A cysteine, the only one in the target sequence, sits on a helix beneath this nanobody's CDR3, with hydrophobic side chains and lysines nearby. The target is an ATP cone domain-containing protein from Pseudomonas syringae group genomosp. 7, and the binder is a 122-residue VHH. Nothing here is measured; every structure and every effect is predicted.

Target sequence: FERVQLRELMVIKKTGRKVPFNRDKLVRSFEVALRKRPVERDRIERAVSGIVRRLESSGETEISCEQIGLQVLEAMKSLDDVGFVRYAS

Starting design: QVQLQESGGGLVQAGGSLRLSCAASGRLSGITVFGWFRQAPGKEREFVAAVLSTSDLSYNADSVKGRFTISRDNAKNTVSLQMNSLKPEDTAVYYCAAIRVTYDEPSGEHYWGQGTQVTVSS

Here is the predicted structure of the unmutated complex.
Amino acid sequence: FERVQLRELMVIKKTGRKVPFNRDKLVRSFEVALRKRPVERDRIERAVSGIVRRLESSGETEISCEQIGLQVLEAMKSLDDVGFVRYAS
Amino acid sequence: QVQLQESGGGLVQAGGSLRLSCAASGRLSGITVFGWFRQAPGKEREFVAAVLSTSDLSYNADSVKGRFTISRDNAKNTVSLQMNSLKPEDTAVYYCAAIRVTYDEPSGEHYWGQGTQVTVSS
Repeated sequence: FERVQLRELMVIKKTGRKVPFNRDKLVRSFEVALRKRPVERDRIERAVSGIVRRLESSGETEISCEQIGLQVLEAMKSLDDVGFVRYAS
Repeated sequence: QVQLQESGGGLVQAGGSLRLSCAASGRLSGITVFGWFRQAPGKEREFVAAVLSTSDLSYNADSVKGRFTISRDNAKNTVSLQMNSLKPEDTAVYYCAAIRVTYDEPSGEHYWGQGTQVTVSS
């Protein structure tokens, strides 16, 4: 069973600085945008896991914060329109 | 730096149509969302419509759903807002926005145009 581990993934910040990928920040993005929204935790967890799986299977060791943000935007639109607007704004 | 120039605003009768256009230039890498916002006198700026920079995924605010359509032309770096069935309530200054959204920041970085006036008369 071979894939890039999340611990090995580096994220490229706007400044060009590279930091390790942080799954907790990904989860927090959904939690903040969906606060008080009628979206089940299972759906949020599946969205996070889907993004993680795509990142692991891409084979890339570096990805921009914005590229991950786009994946969050796509997932958020599928979950809740209000959450999407909150996160996009 | 991102620069945005709106055009296409004006005066129109209720029930009429307008098409707003936004030309984007400068450092567009990293922009994740293009959008339209509007601000009526005495009110806060409100969201109207958005489209992702890399796909046709879009969203319209409930107040304009079915009447407004956002679209993007990547070849020209333009974003358009087709506005149909206009109502006096749509009167506002309309702003184009380019937004950098990242997974690790609570709010996006916004770049704004100067705005274009839309006035809908009865």

Numbering runs sequentially along each chain, not by an antibody scheme. In the starting model, CDR3 covers the target's Cys65 and reaches its Lys13 and Lys14, while CDR2 lies across the helical surface running from Leu70 to Val85.

## Variant 1: Y103F

Y103F removes the hydroxyl from CDR3's Tyr103. Its ring sits among the target's Val11, Phe21, Lys25, Leu26, Cys65 and Ile68, its hydroxyl bonds to the Asn22 backbone, and its own backbone bonds to Ser29. The modeled complex suggests that the mutation loosens binding relative to the starting design. Phenylalanine keeps the same neighbors but neither hydrogen bond, so polar anchoring probably matters alongside the packing.

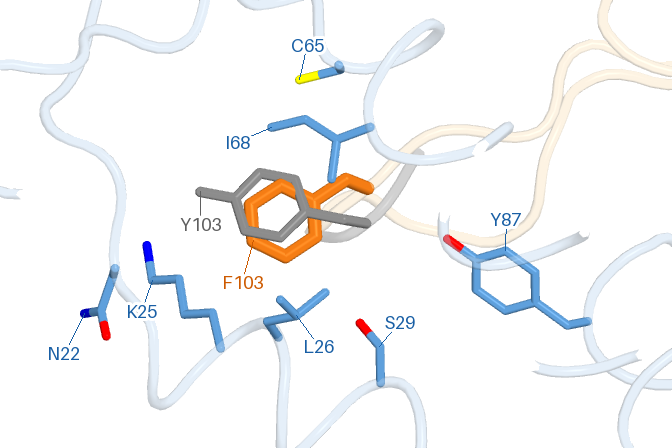
Y103F with target Asn22, Lys25, Leu26, Ser29 and Cys65, showing the old side chain in gray, the new one in orange and target residues in blue. The close-ups each come from a single predicted structure, whose polar contacts are dashed; the description keeps to bonds found in a majority of the models.

## Variant 2: Y59F

Y59F makes the same change in CDR2, where Tyr59 rests against the target's Lys77, Asp81, Phe84 and Val85. Our model estimates that this diminishes binding, so the starting design stands. Phenylalanine touches the same residues, leaving the loss unexplained by contacts, although a hydroxyl may suit the charged edge of this patch.

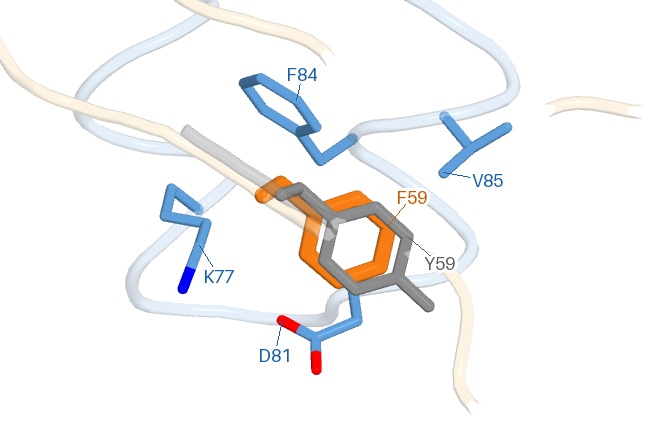
Y59F beside target Lys77, Asp81, Phe84 and Val85.

## Variant 3: G30S

G30S adds a small polar side chain to CDR1, where Gly30 only grazes the target's Glu66. The prediction is a binder that holds about as well as before, and the mutation is not kept. Serine leans on Glu66, and the binder's Arg100 gains contact with target Lys14, apparently to little benefit.

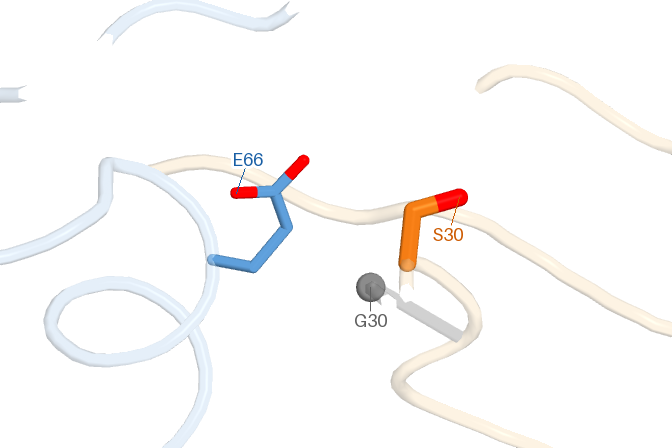
G30S next to target Glu66.

## Variant 4: T102N

T102N alters CDR3's Thr102, which lies against the target's Cys65 and Glu66 and hydrogen bonds through its backbone to Tyr87. Introduced into this binder, it is predicted to impair binding severely, and it is dropped. The model finds no reliable placement for the nanobody, so I can only infer that the longer amide fits poorly this close to the helix.

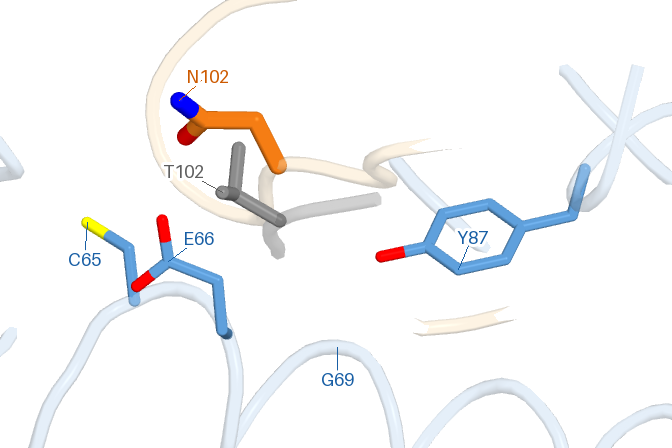
T102N with target Cys65, Glu66, Gly69 and Tyr87.

## Variant 5: S58T

S58T adds a methyl group to CDR2's Ser58, which just brushes the target's Lys77. The modeled complex suggests tighter binding than the start, making this the best design so far.

Threonine itself still hardly reaches Lys77, and the gains appear elsewhere. The binder's Phe47 meets target Ala88, its Leu52 meets Glu74, and its framework Lys65 forms a salt bridge with Asp81. The effect looks indirect, perhaps a small change in how this face of the nanobody settles.

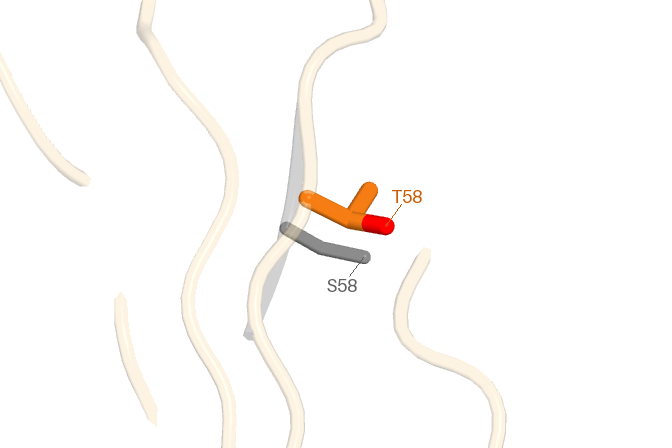
S58T, with no target residue close enough to be drawn.

## Variant 6: T58D

T58D replaces that threonine, in glancing contact with target Lys77, with an acid. Our model estimates essentially unchanged binding against the best design so far, so Thr58 stays. Aspartate remains at the fringe and makes no salt bridge to the lysine. Since it does about as well, threonine's methyl is unlikely to be specifically required.

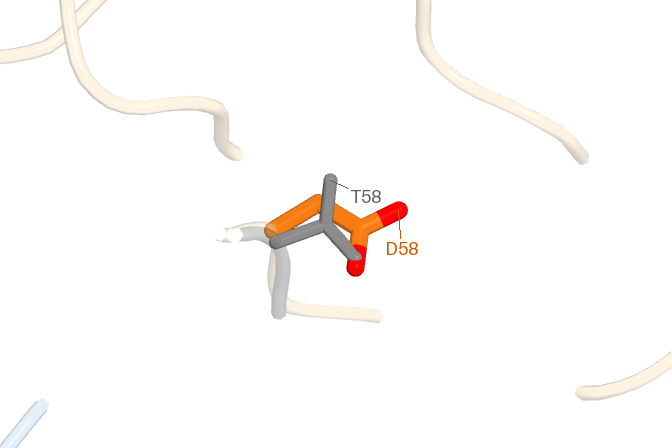
T58D, with no target residue near enough to appear.

## Variant 7: H110N

H110N swaps a ring for an amide late in CDR3, where His110 rests on the target's Ser89. The resulting binder is predicted to bind far worse, and histidine stays.

Asparagine scarcely reaches Ser89. The binder's Val33, Phe47 and Leu57 also lose target Leu73, Ala88 and Glu74, respectively, and its Asp62 approaches the like-charged Asp81. Such scattered changes suggest that the histidine helps set the angle of the whole nanobody.

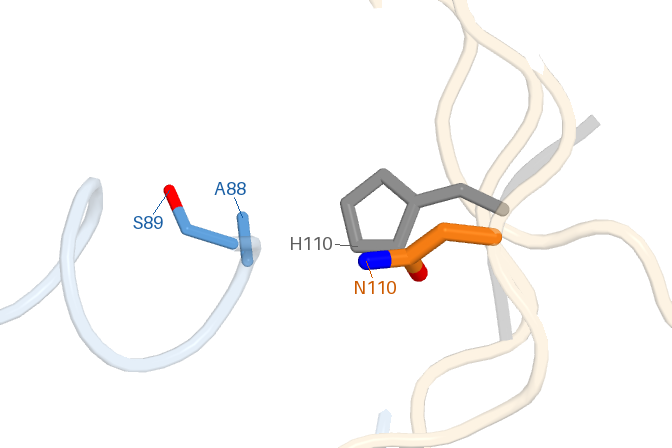
H110N beside target Ala88 and Ser89.

## Variant 8: D104N

D104N neutralizes CDR3's Asp104, which forms a salt bridge with the target's Lys13 and lies against Lys25. In this binder, the mutation is expected to impair binding greatly, and it is discarded.

Asparagine loses the bridge and only skims Lys25 and Ser29, while the binder's Val33, Phe47 and Leu57 let go of target Leu73, Ala88 and Lys77. The side chains are nearly the same size, so the missing charge is the likely cause.

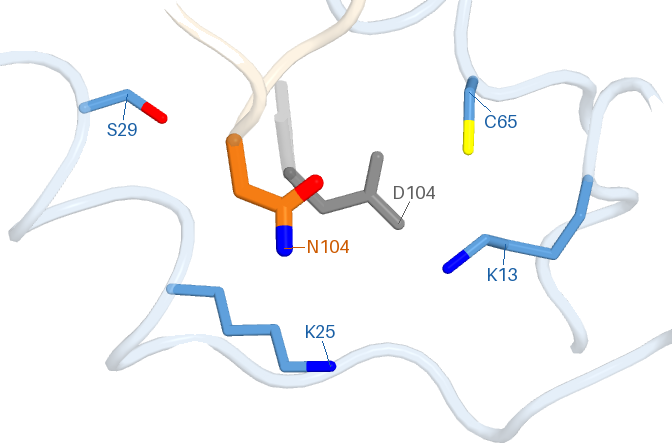
D104N with target Lys13, Lys25, Ser29 and Cys65.

## Variant 9: G30A

G30A puts a methyl on CDR1's Gly30, at the edge of target Glu66. The modeled complex suggests no real change in binding, so glycine remains. Alanine makes fuller contact with Glu66, as serine does, but touching a flexible, charged side chain is probably worth little here.

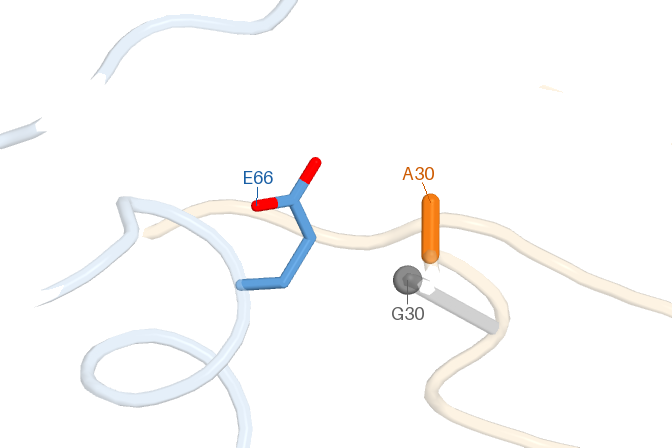
G30A next to target Glu66.

## Variant 10: L52W

L52W enlarges CDR2's Leu52, which nestles among the target's Leu70, Leu73, Glu74 and Phe84. Our model estimates that binding is sharply diminished, and leucine is retained. No dependable complex emerges. The patch is largely hydrophobic, but an indole is probably too bulky for the space between these helices.

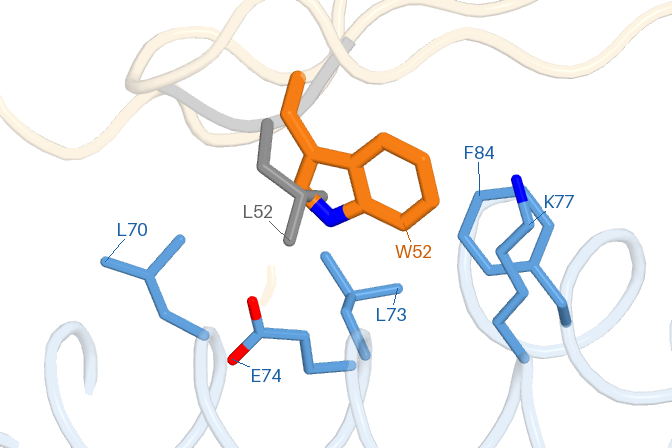
L52W among target Leu70, Leu73, Glu74, Lys77 and Phe84.

## Variant 11: L52G

L52G removes the same binder side chain from its place against target Leu70, Leu73, Glu74 and Phe84. The prediction is a much weaker binder, which is set aside. Again the model cannot settle on an arrangement. Glycine would leave a hydrophobic gap and loosen the backbone, so together with tryptophan it suggests a need for a side chain of about leucine's size.

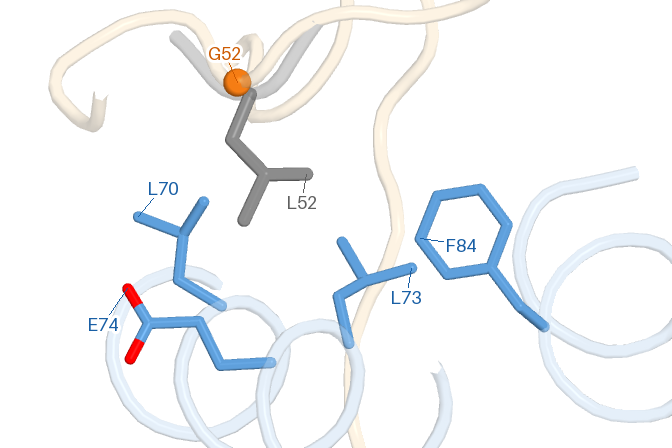
L52G laid onto the earlier design's pose, with target Leu70, Leu73, Glu74 and Phe84.

## Variant 12: G30R

G30R places a long, basic side chain where the binder's Gly30 grazes target Glu66. Once introduced, it has no appreciable effect on predicted binding and is not carried forward.

Arginine lies against the target's Lys14 and Glu66 and hydrogen bonds to the Lys14 backbone, while binder Asp62 moves near target Asp81. That repulsion, or the cost of ordering an arginine, might offset the gains. More simply, serine, alanine and arginine all point to a permissive position.

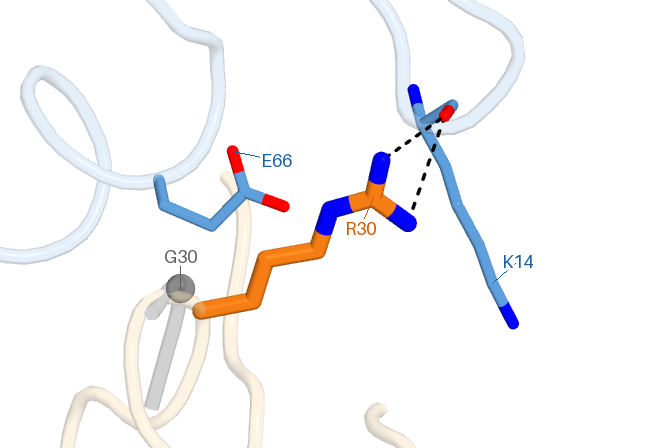
G30R with target Lys14 and Glu66.

## Variant 13: S53V

S53V puts a branched hydrophobic residue in place of CDR2's Ser53, which makes only faint contact with target Leu70. The modeled complex suggests much looser binding than the best design so far, so serine stays.

Valine finds no consistent partner. The binder's Ile99 gains target Ala88 and its His110 bonds to the Ser89 backbone, but its Phe47 loses Ala88, its Leu57 loses Lys77, and its Asp62 nears Asp81. Serine may support the shape of CDR2, which would explain how so marginal a contact can matter.

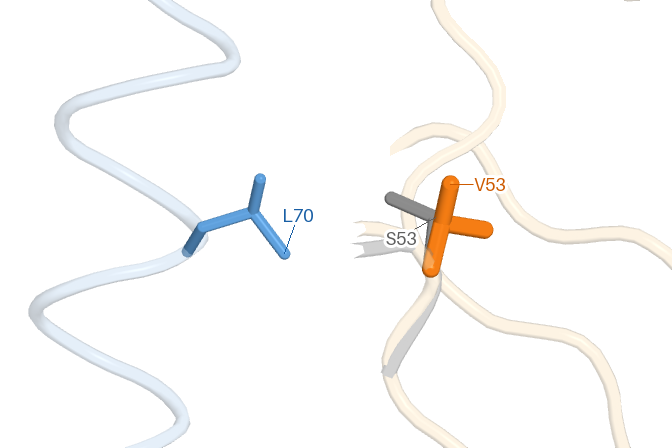
S53V near target Leu70.

## Variant 14: Y103H

Y103H puts a smaller, more polar ring at binder Tyr103, which fills the target pocket around Phe21, Leu26 and Ile68 and bonds to Asn22 and Ser29. Our model estimates a large loss of binding, and the variant is dropped. There is no trustworthy complex to inspect, but histidine probably neither fills the pocket nor reaches the Asn22 backbone.

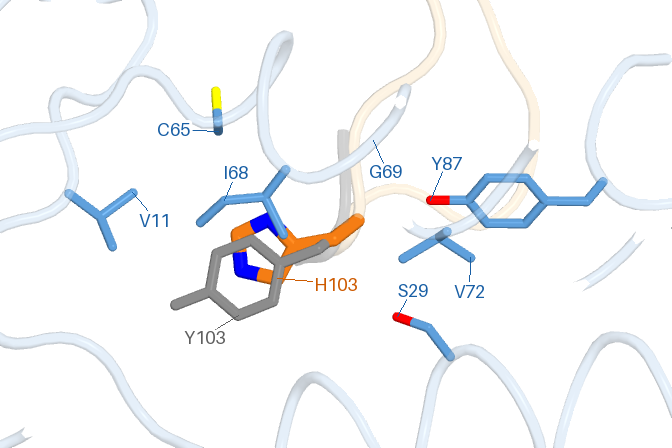
Y103H with target Val11, Ser29, Cys65, Ile68, Val72 and Tyr87.

## Variant 15: Y103D

Y103D trades the same pocket-filling, hydrogen-bonded tyrosine for a short acid. This binder is predicted to bind far worse, so tyrosine remains. Its position on the target is uncertain as well. Aspartate would give up the ring and bring a charge among nonpolar side chains, and the series suggests that both ring and hydroxyl count.

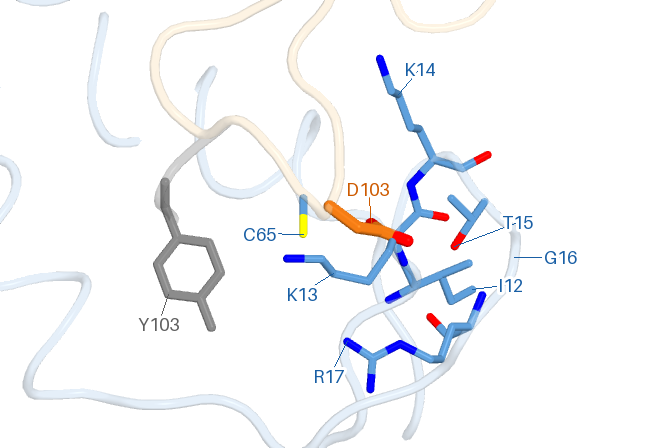
Y103D laid onto the earlier design's pose, with target Lys13, Lys14, Arg17 and Cys65.

## Variant 16: T102A

T102A trims CDR3's Thr102, which contacts the target's Cys65 and Glu66 and bonds through its backbone to Tyr87. In this binder, the mutation is predicted to improve binding, and it joins S58T in the best design so far.

Alanine keeps only the Cys65 contact, but the neighboring Tyr103 gains a main-chain hydrogen bond to the backbone of that cysteine. A smaller side chain seems to let the loop sit closer to the helix, which also fits the result with the larger asparagine.

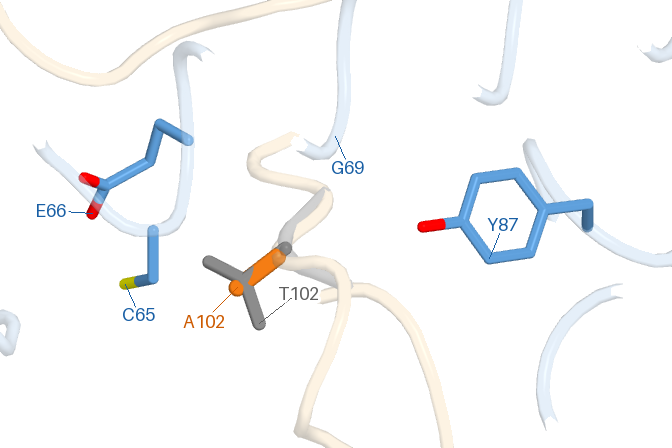
T102A with target Cys65, Glu66, Gly69 and Tyr87.

## Variant 17: G108P

G108P puts proline at CDR3's Gly108, which lightly brushes target Ser89. The modeled complex suggests that it tightens binding over S58T/T102A, and it is kept.

The proline ring rests against the target's Ala88 and Ser89. Binder His110 gains a hydrogen bond to the Ala88 backbone, although binder Val101 loses its contact with that alanine. Proline plausibly supplies packing surface while stiffening the loop in its bound shape.

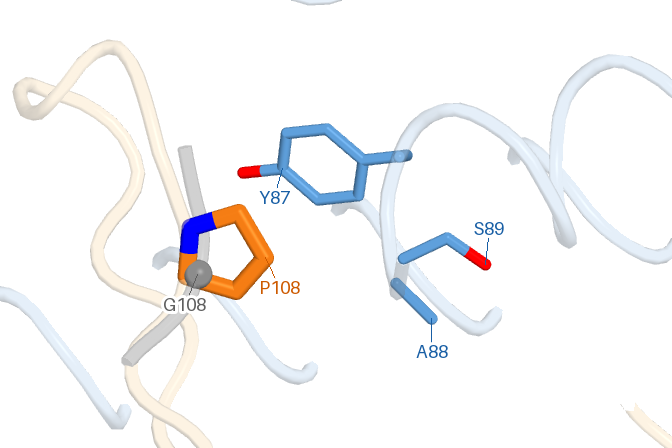
G108P beside target Tyr87, Ala88 and Ser89.

## The final design

The best design overall is S58T/T102A/G108P, predicted to bind far better than the start, with a confidently modeled interface.

Final sequence: QVQLQESGGGLVQAGGSLRLSCAASGRLSGITVFGWFRQAPGKEREFVAAVLSTSDLTYNADSVKGRFTISRDNAKNTVSLQMNSLKPEDTAVYYCAAIRVAYDEPSPEHYWGQGTQVTVSS

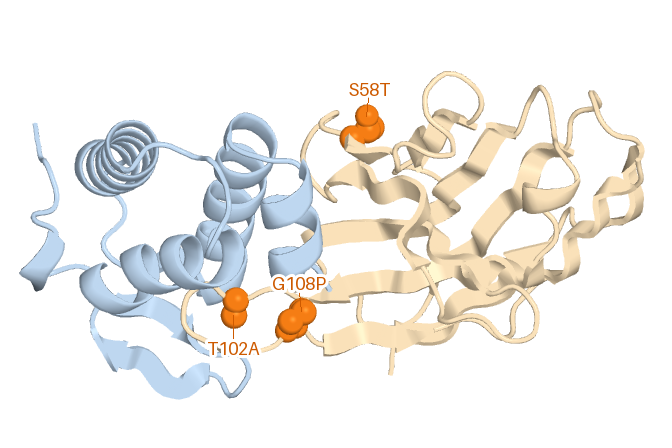
The whole final complex, with the target in pale blue, the binder in pale orange and the side chains of S58T/T102A/G108P as orange spheres.

## What this target wants

The predictions favor a CDR3 anchored by tyrosine at 103, its ring in the pocket beside the target's Cys65 and its hydroxyl on the Asn22 backbone. They prefer a small residue at binder position 102, an acid at 104 for target Lys13, and proline at 108 with histidine at 110 against target Ala88 and Ser89. The binder's Arg100, Glu105 and Glu109 add modeled salt bridges to target Glu66, Lys13 and Lys14, though no variant tests them.

In CDR2, the predictions favor leucine at 52 for the target's Leu70, Leu73 and Phe84 patch, serine at 53, and tyrosine rather than phenylalanine at 59. Position 58 does about equally well with threonine or aspartate, and CDR1's position 30 is indifferent to the residues tried.

The changes they disfavor are replacing Tyr103, neutralizing Asp104, greatly enlarging or removing the side chain at 52, and placing valine at 53 or asparagine at 102 or 110. Extra contacts alone are a poor guide on this target, where the predicted gains come from modest changes that appear to seat the existing anchors better.